The surface covered by this binder was a largely acidic patch of helix and connecting loop on an Fe-S metabolism associated domain-containing protein from Planctomycetota. Leucines and a tyrosine lay among its glutamates and aspartates.

Target sequence: MNSVQTRLDRIIGEFSDLDGREKLELLLDYANSLAPLSQEYQSRKVSEDRRVPECQTPVFLWAEVTNGMASLIAEVAPEAPTVKGFVAILAAAIDGQPAAAACLLPDNVLEQMGLADVLGILRTRGLRAIVGRVNRGILNEMKPHDHHDQRTM

Starting minibinder, 77 residues: SREERQARAGEELQRKEQAMRKKIEKGEATVEELQRVAQELQEEKEKGDFAPDDARRAKSLIILFGRKAERAERRNQ

All structures and outcomes described here were computed predictions, and none was verified by measurement.

The binder initially docked mainly through helix 3. Its I63 rested against target E14, D17 and L18, its L64 against E22, E25 and L26, and its R67 against L26 and Y30. Binder S60 hydrogen-bonded to target E22. Salt bridges joined binder K59 to target D17, E70 to R10, and both K68 and R71 to D29, while R21 reached from helix 1 to target E25. Every replacement below was made in the binder.

## Variant 1: R67D/R71T

The R67D/R71T variant, modelled with the target, was seemingly a far weaker binder than the start. R67 had leaned on target L26 and Y30 and hydrogen-bonded to the tyrosine, while R71 had paired with target D29. The variant could not be placed reliably. Removing two positive charges and adding a negative one probably suited this acidic surface poorly.

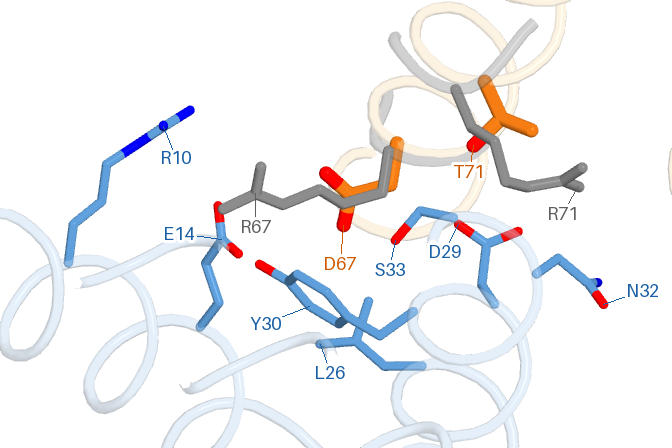
R67D/R71T laid onto the earlier pose near target L26, D29 and Y30, with old side chains gray, new ones orange and target residues blue. Only one of the repeated predictions is pictured each time, with dashes for its possible hydrogen bonds; some don't hold up in repeat predictions, and the text doesn't count them.

## Variant 2: S60D/R71L

The sequence containing S60D/R71L was predicted to bind far more loosely than the start, and no dependable pose emerged. Aspartate would put a negative charge where S60 had hydrogen-bonded to target E22, and leucine could not keep R71's salt bridge to target D29. Either might have contributed.

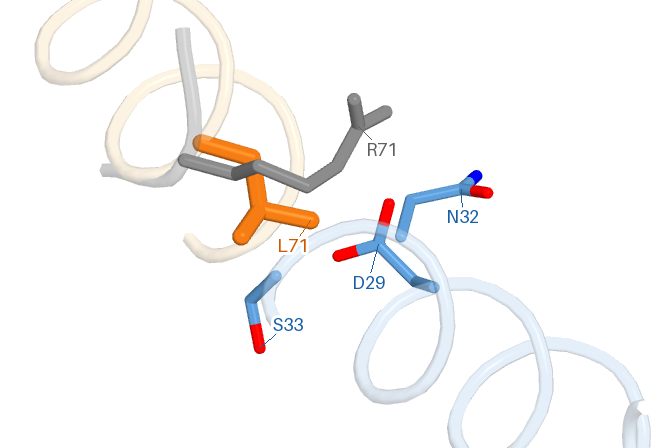
R71L laid onto the earlier pose beside target D29, N32 and S33.

## Variant 3: S60F/R67Q

Given S60F/R67Q, the model expected improved binding, and this became the running best. F60 traded serine's hydrogen bond for packing against target L18, E22 and E25. Q67 gave up arginine's contacts with target L26 and Y30 and hydrogen-bonded to E14, while binder I63 gained contact with L26. An aromatic ring can cover both a leucine and the carbon stems of glutamates, a plausible benefit, although neither replacement was tested alone.

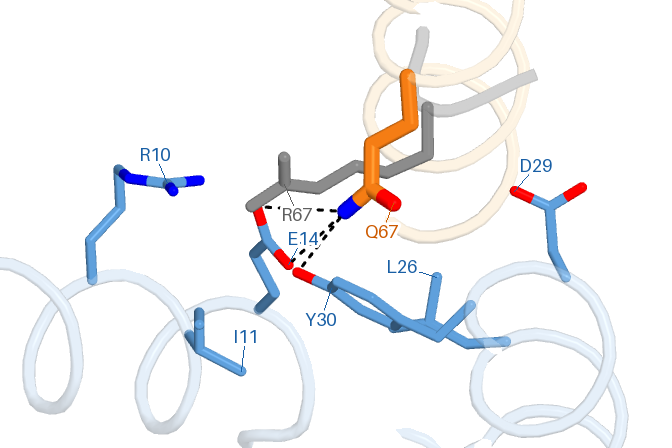
R67Q with target E14, L26, D29 and Y30.

## Variant 4: I63V/L64Y

The I63V/L64Y change was predicted to hurt binding badly and was dropped. V63 still touched target E14 and L26, and Y64 lay against target D29 as leucine had. Nearby, binder K59 lost its salt bridge to target D17, while binder R56 gained one to E22. The bulky tyrosine may have shifted the helix, but the contacts did not clearly explain so large a loss.

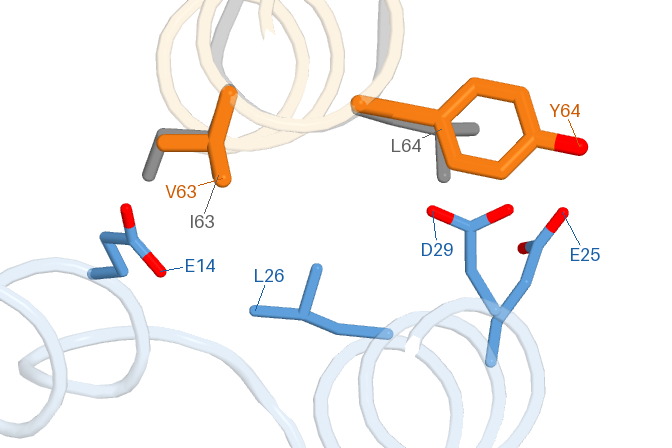
I63V/L64Y with target E14, E25, L26 and D29.

## Variant 5: I63N/R71Q

With I63N/R71Q in place, the binder fell far short of the running best in the predictions, and its position on the target was uncertain. Asparagine put a polar amide where I63 had packed against target E14 and L26, and glutamine removed the charge that paired with target D29. This variant alone could not separate the two effects.

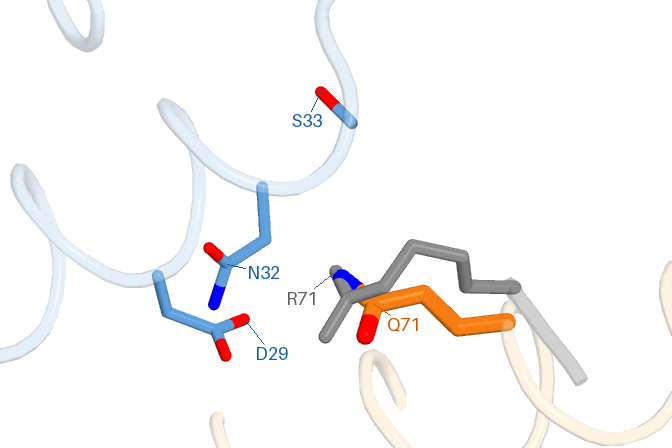
R71Q laid onto the earlier pose near target D29, N32 and S33.

## Variant 6: R71Q

Computed for R71Q alone: tighter binding, making it the new running best. In place of arginine's salt bridge, Q71 hydrogen-bonded to the backbone and side chain of target D29 and to S33. Binder Q67 also switched its hydrogen bond from target E14 to D29. The shorter amide apparently fitted this edge of the site better than arginine, which pointed to I63N as the problem in variant 5.

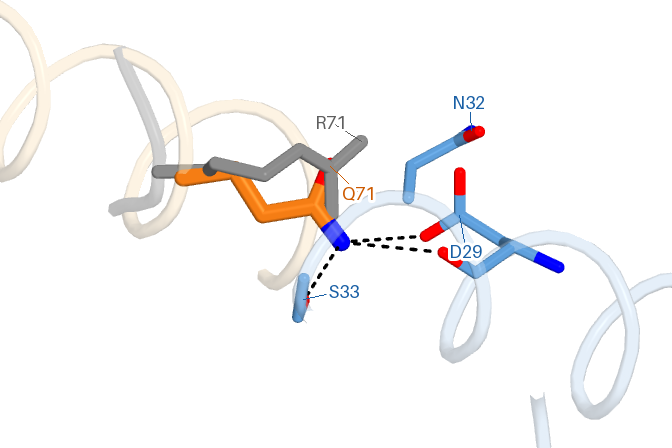
R71Q with target D29, N32 and S33.

## Variant 7: R56A/R57L

Modelled in complex, the R56A/R57L variant appeared to be a much weaker binder and had no reliable pose. These helix 3 arginines had only grazed target D17 and E22, respectively, so direct contacts explained little. Their charge may have attracted the acidic patch from a distance, a reason to be careful about stripping residues that look idle.

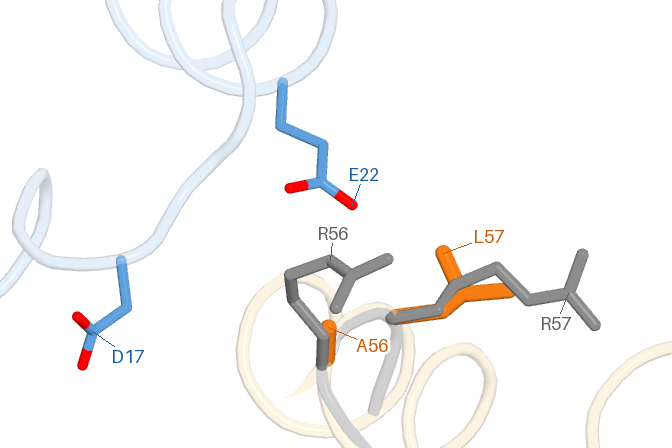
R56A/R57L laid onto the earlier pose near target D17 and E22.

## Variant 8: K68R/Q71G

The sequence containing K68R/Q71G was predicted to bind about as tightly as the running best and was not kept. R68 preserved the salt bridge and packing with target D29 and added a backbone hydrogen bond. G71 lost glutamine's hydrogen bonds and only brushed target S33, while binder L64 and Q67 gained packing against target L26. Gains may have offset losses, or the Q71 bonds may have mattered little.

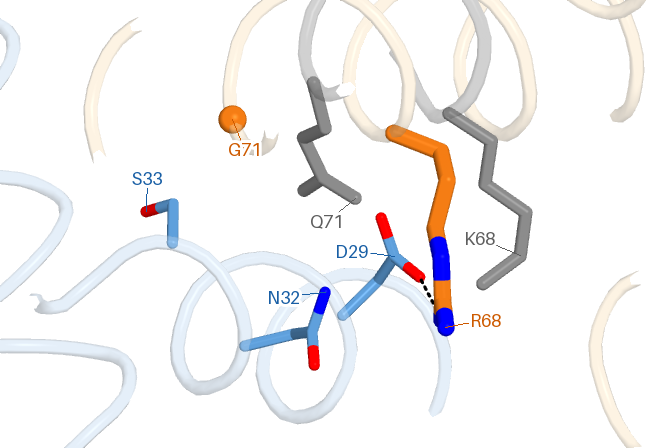
K68R/Q71G with target D29, N32 and S33.

## Variant 9: R56K/K68R

Given R56K/K68R, the model expected diminished binding, even though both charges were conserved. K56 made only glancing contact with target D17, D19 and E22. R68 kept the salt bridge to target D29 without lysine's packing, and binder Q67 lost its hydrogen bonds to D29 and Y30. Since K68R had been tolerated in variant 8, R56K was a suspect, though R68 might have behaved differently with glutamine at 71.

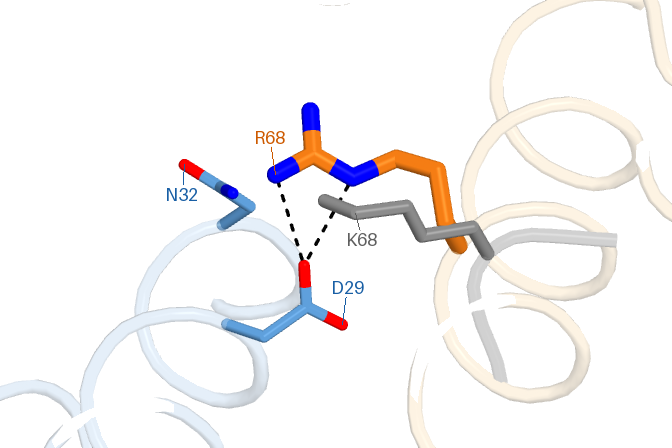
K68R beside target D29 and N32.

## Variant 10: R21Y/I63A

The R21Y/I63A change severely hurt predicted binding and left no trustworthy pose. Tyrosine could not reproduce the salt bridge from helix 1 to target E25, and alanine was probably too short to fill I63's place against target E14 and L26. The cost of each remained unresolved.

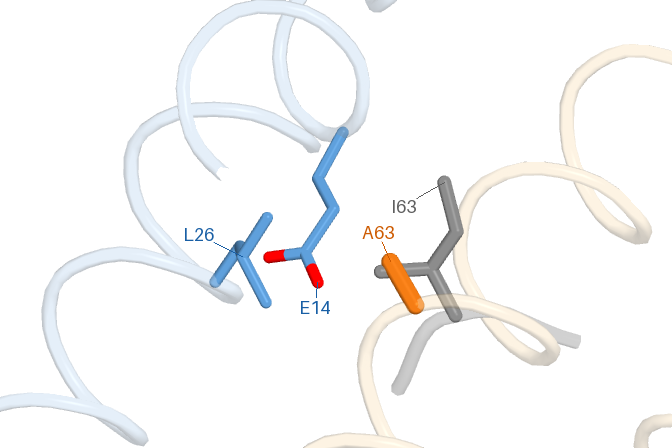
I63A with target E14 and L26.

## Variant 11: I63V/Q67R

With I63V/Q67R in place, the binder was predicted to outperform the running best, and both replacements were carried forward. V63 retained contact with target E14 and L26. The restored R67 still rested on target Y30 and exchanged glutamine's hydrogen bonds for a salt bridge to D29, which it had not made in the starting design. That pairing may have outweighed losses elsewhere, including binder K59's bridge to target D17, but neither replacement was isolated. Valine's acceptance here also cast suspicion on L64Y in variant 4.

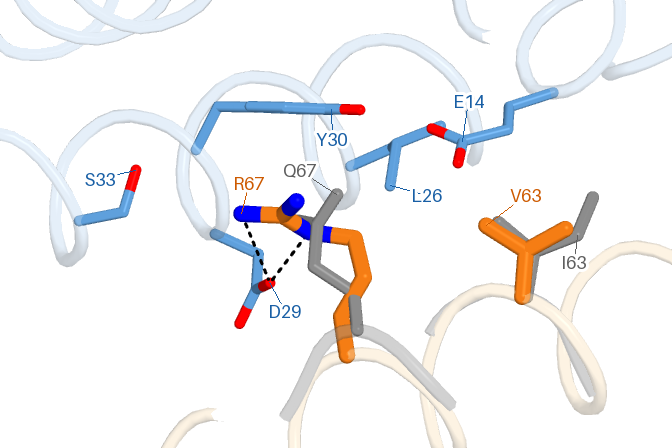
I63V/Q67R with target E14, L26, D29 and Y30.

## Variant 12: V63L/K68E

Computed for V63L/K68E: far weaker binding. L63 touched target E14 and L26 just as valine had, but E68 turned a salt bridge with target D29 into a close approach of like charges. Binder K59 also lost its backbone hydrogen bonds to target G13 and S16. Repulsion was the simplest explanation, although leucine's different shape could have contributed.

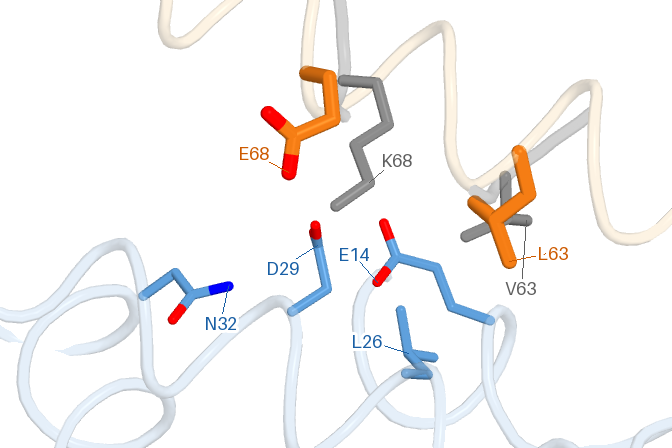
V63L/K68E with target E14, L26, D29 and N32.

## Variant 13: F60V/R67L

The modelled F60V/R67L variant looked like a far weaker binder. V60 reached only target E25, losing the ring's coverage of L18 and E22. L67 stayed against target Y30 but could not pair with D29, and binder K68 and Q71 lost their polar links to that aspartate too. Reduced packing and the loss of the D29 network were both plausible causes.

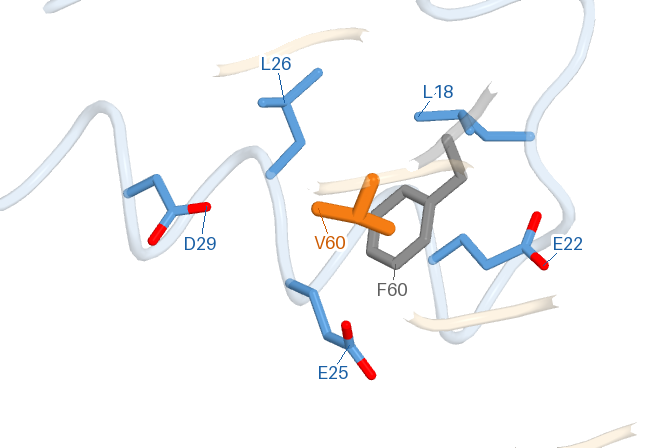
F60V with target L18, E22, E25 and L26.

## Variant 14: Q6R

The sequence containing Q6R bound with essentially unchanged tightness in the model, so the running best stood. Neither side chain at this helix 1 position made steady contact with the target. Extra positive charge apparently offered little this far from the interface.

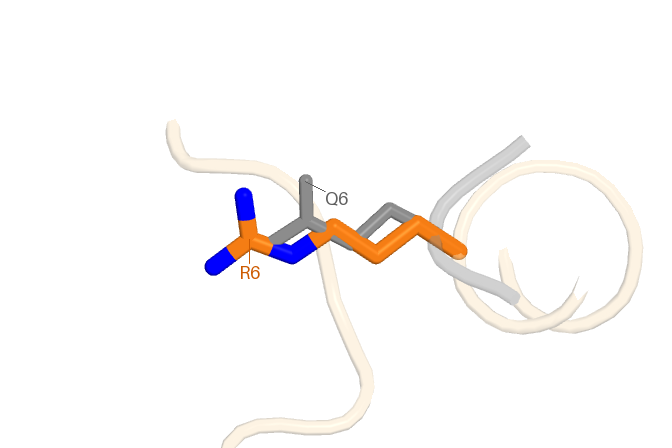
Q6R, with no target residue close enough to be drawn.

## Variant 15: K59F

Given K59F, the model expected poorer binding. Lysine had hydrogen-bonded to the backbone of target G13 and S16 and to the S16 side chain, besides lying against E14. Phenylalanine kept only the E14 contact. This suggested that lysine's charged, hydrogen-bonding tip did work that packing alone could not replace.

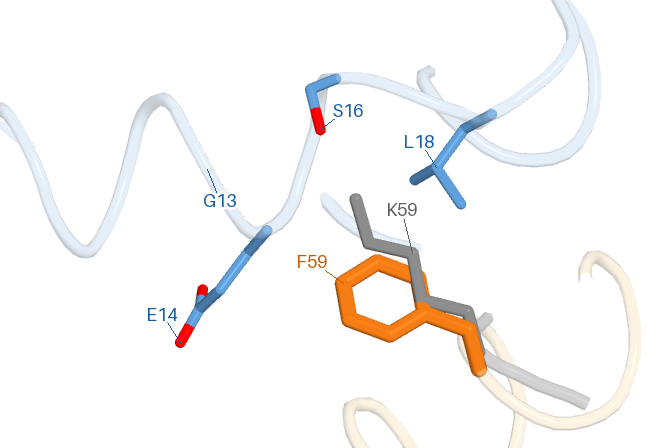
K59F with target G13, E14, S16 and L18.

## Variant 16: R57H

The R57H change was predicted to help binding and joined the running best. Histidine replaced the salt bridge to target E22 with a hydrogen bond, and the neighbouring binder R56 gained packing against target L18, D19 and E22. The smaller side chain may have let R56 settle onto the target loop while still giving E22 a polar partner.

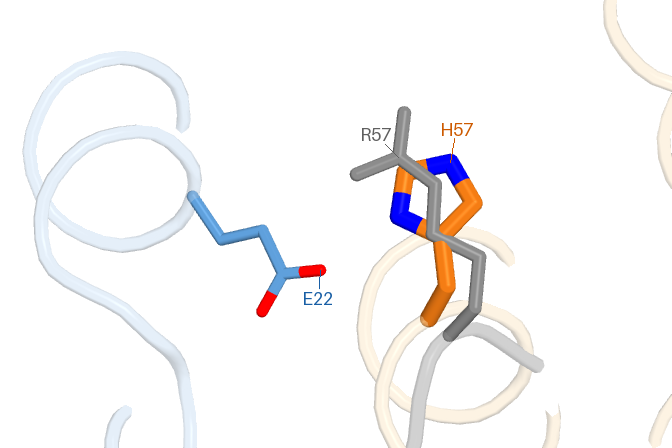
R57H beside target E22.

## Variant 17: Q71F

With Q71F in place, the binder roughly matched the running best in predicted binding, and glutamine was retained. F71 lost the hydrogen bond to target D29 and merely skimmed N32, while binder R56 lost some packing. Together with variant 8, this suggested that Q71's hydrogen bonding was dispensable. The earlier gain from R71Q may have owed something to removing arginine.

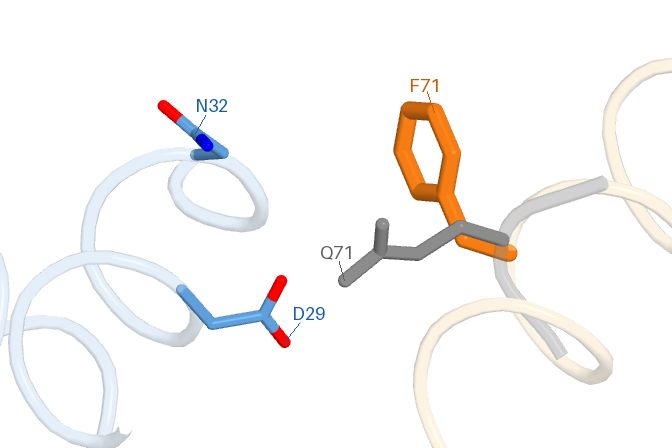
Q71F beside target D29 and N32.

## Variant 18: V63N

Computed for V63N: much weaker binding, so valine stayed. Asparagine still touched target E14 but lost L26, and binder R56 no longer packed against target E22. Because asparagine is close to valine in size, its polarity was the likely problem beside the target leucine, in agreement with variant 5.

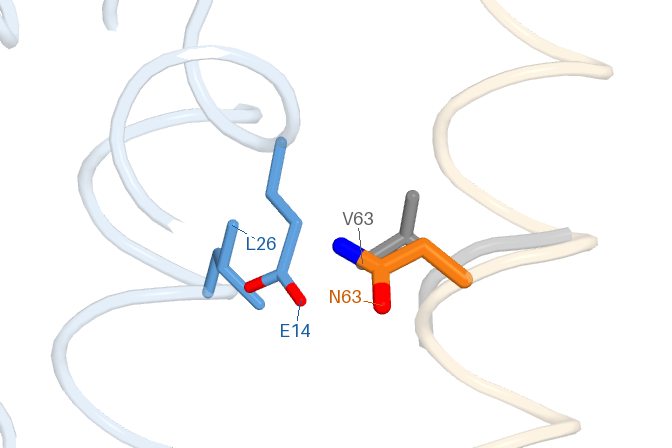
V63N with target E14 and L26.

## Variant 19: V63F

The V63F change was predicted to hurt binding greatly and was not kept. F63 still contacted target E14 and L26, but binder R56 lost its packing against target L18 and D19 and its salt bridge to D19. The large ring may have propped that part of the helix away from the loop. Being hydrophobic was evidently not enough at this position.

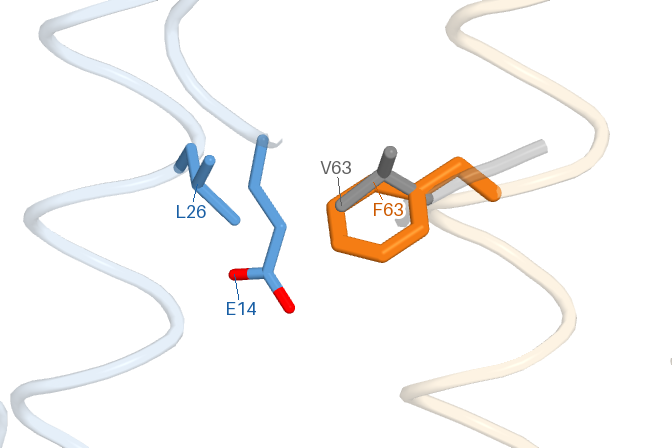
V63F with target E14 and L26.

## The final design and what the target wants

The overall best was variant 16, carrying R57H/S60F/I63V/R71Q relative to the start, with position 67 back at arginine. It was predicted to bind far better than the starting design, and its interface was modelled with confidence.

Final sequence: SREERQARAGEELQRKEQAMRKKIEKGEATVEELQRVAQELQEEKEKGDFAPDDARHAKFLIVLFGRKAEQAERRNQ

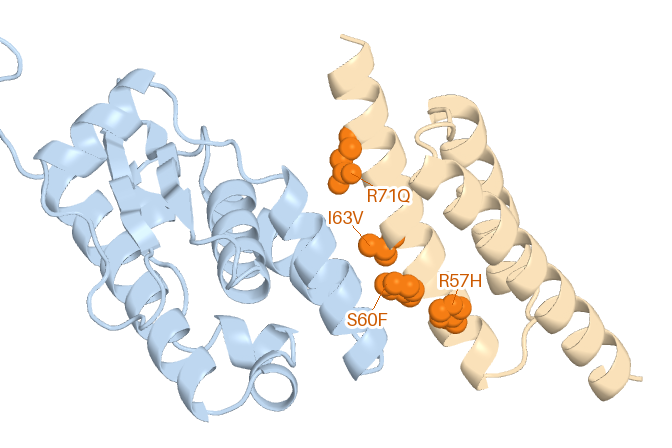
The whole final complex, with the target pale blue, the binder pale orange and side chains that differ from the start as orange spheres.

The predictions favored a helix with a fitted hydrophobic centre flanked by positive and hydrogen-bonding side chains. At the centre, binder F60 covered target L18 and the stems of E22 and E25. Position 63, against target E14 and L26, did best with a compact, beta-branched hydrophobe, valine or isoleucine. Asparagine and phenylalanine were each very costly there.

On one flank, the model favored binder R56 against the target loop, histidine at 57 facing E22, and K59 bonding to the backbone of G13 and S16. On the other, it favored binder R67 and K68 around target D29, with R67 also resting on Y30. Position 71 was more forgiving, although glutamine beat arginine. Binder R21 and L64 remained against target E25 and D29, respectively, but neither was tested alone.

The predictions argued against acidic residues facing target E22 or D29, against making both 56 and 57 nonpolar, and against shrinking F60 or enlarging L64, though all of these warnings came from paired replacements. They also favored checking the neighbours of every replacement, since a side chain could keep its own contacts while those around it came apart.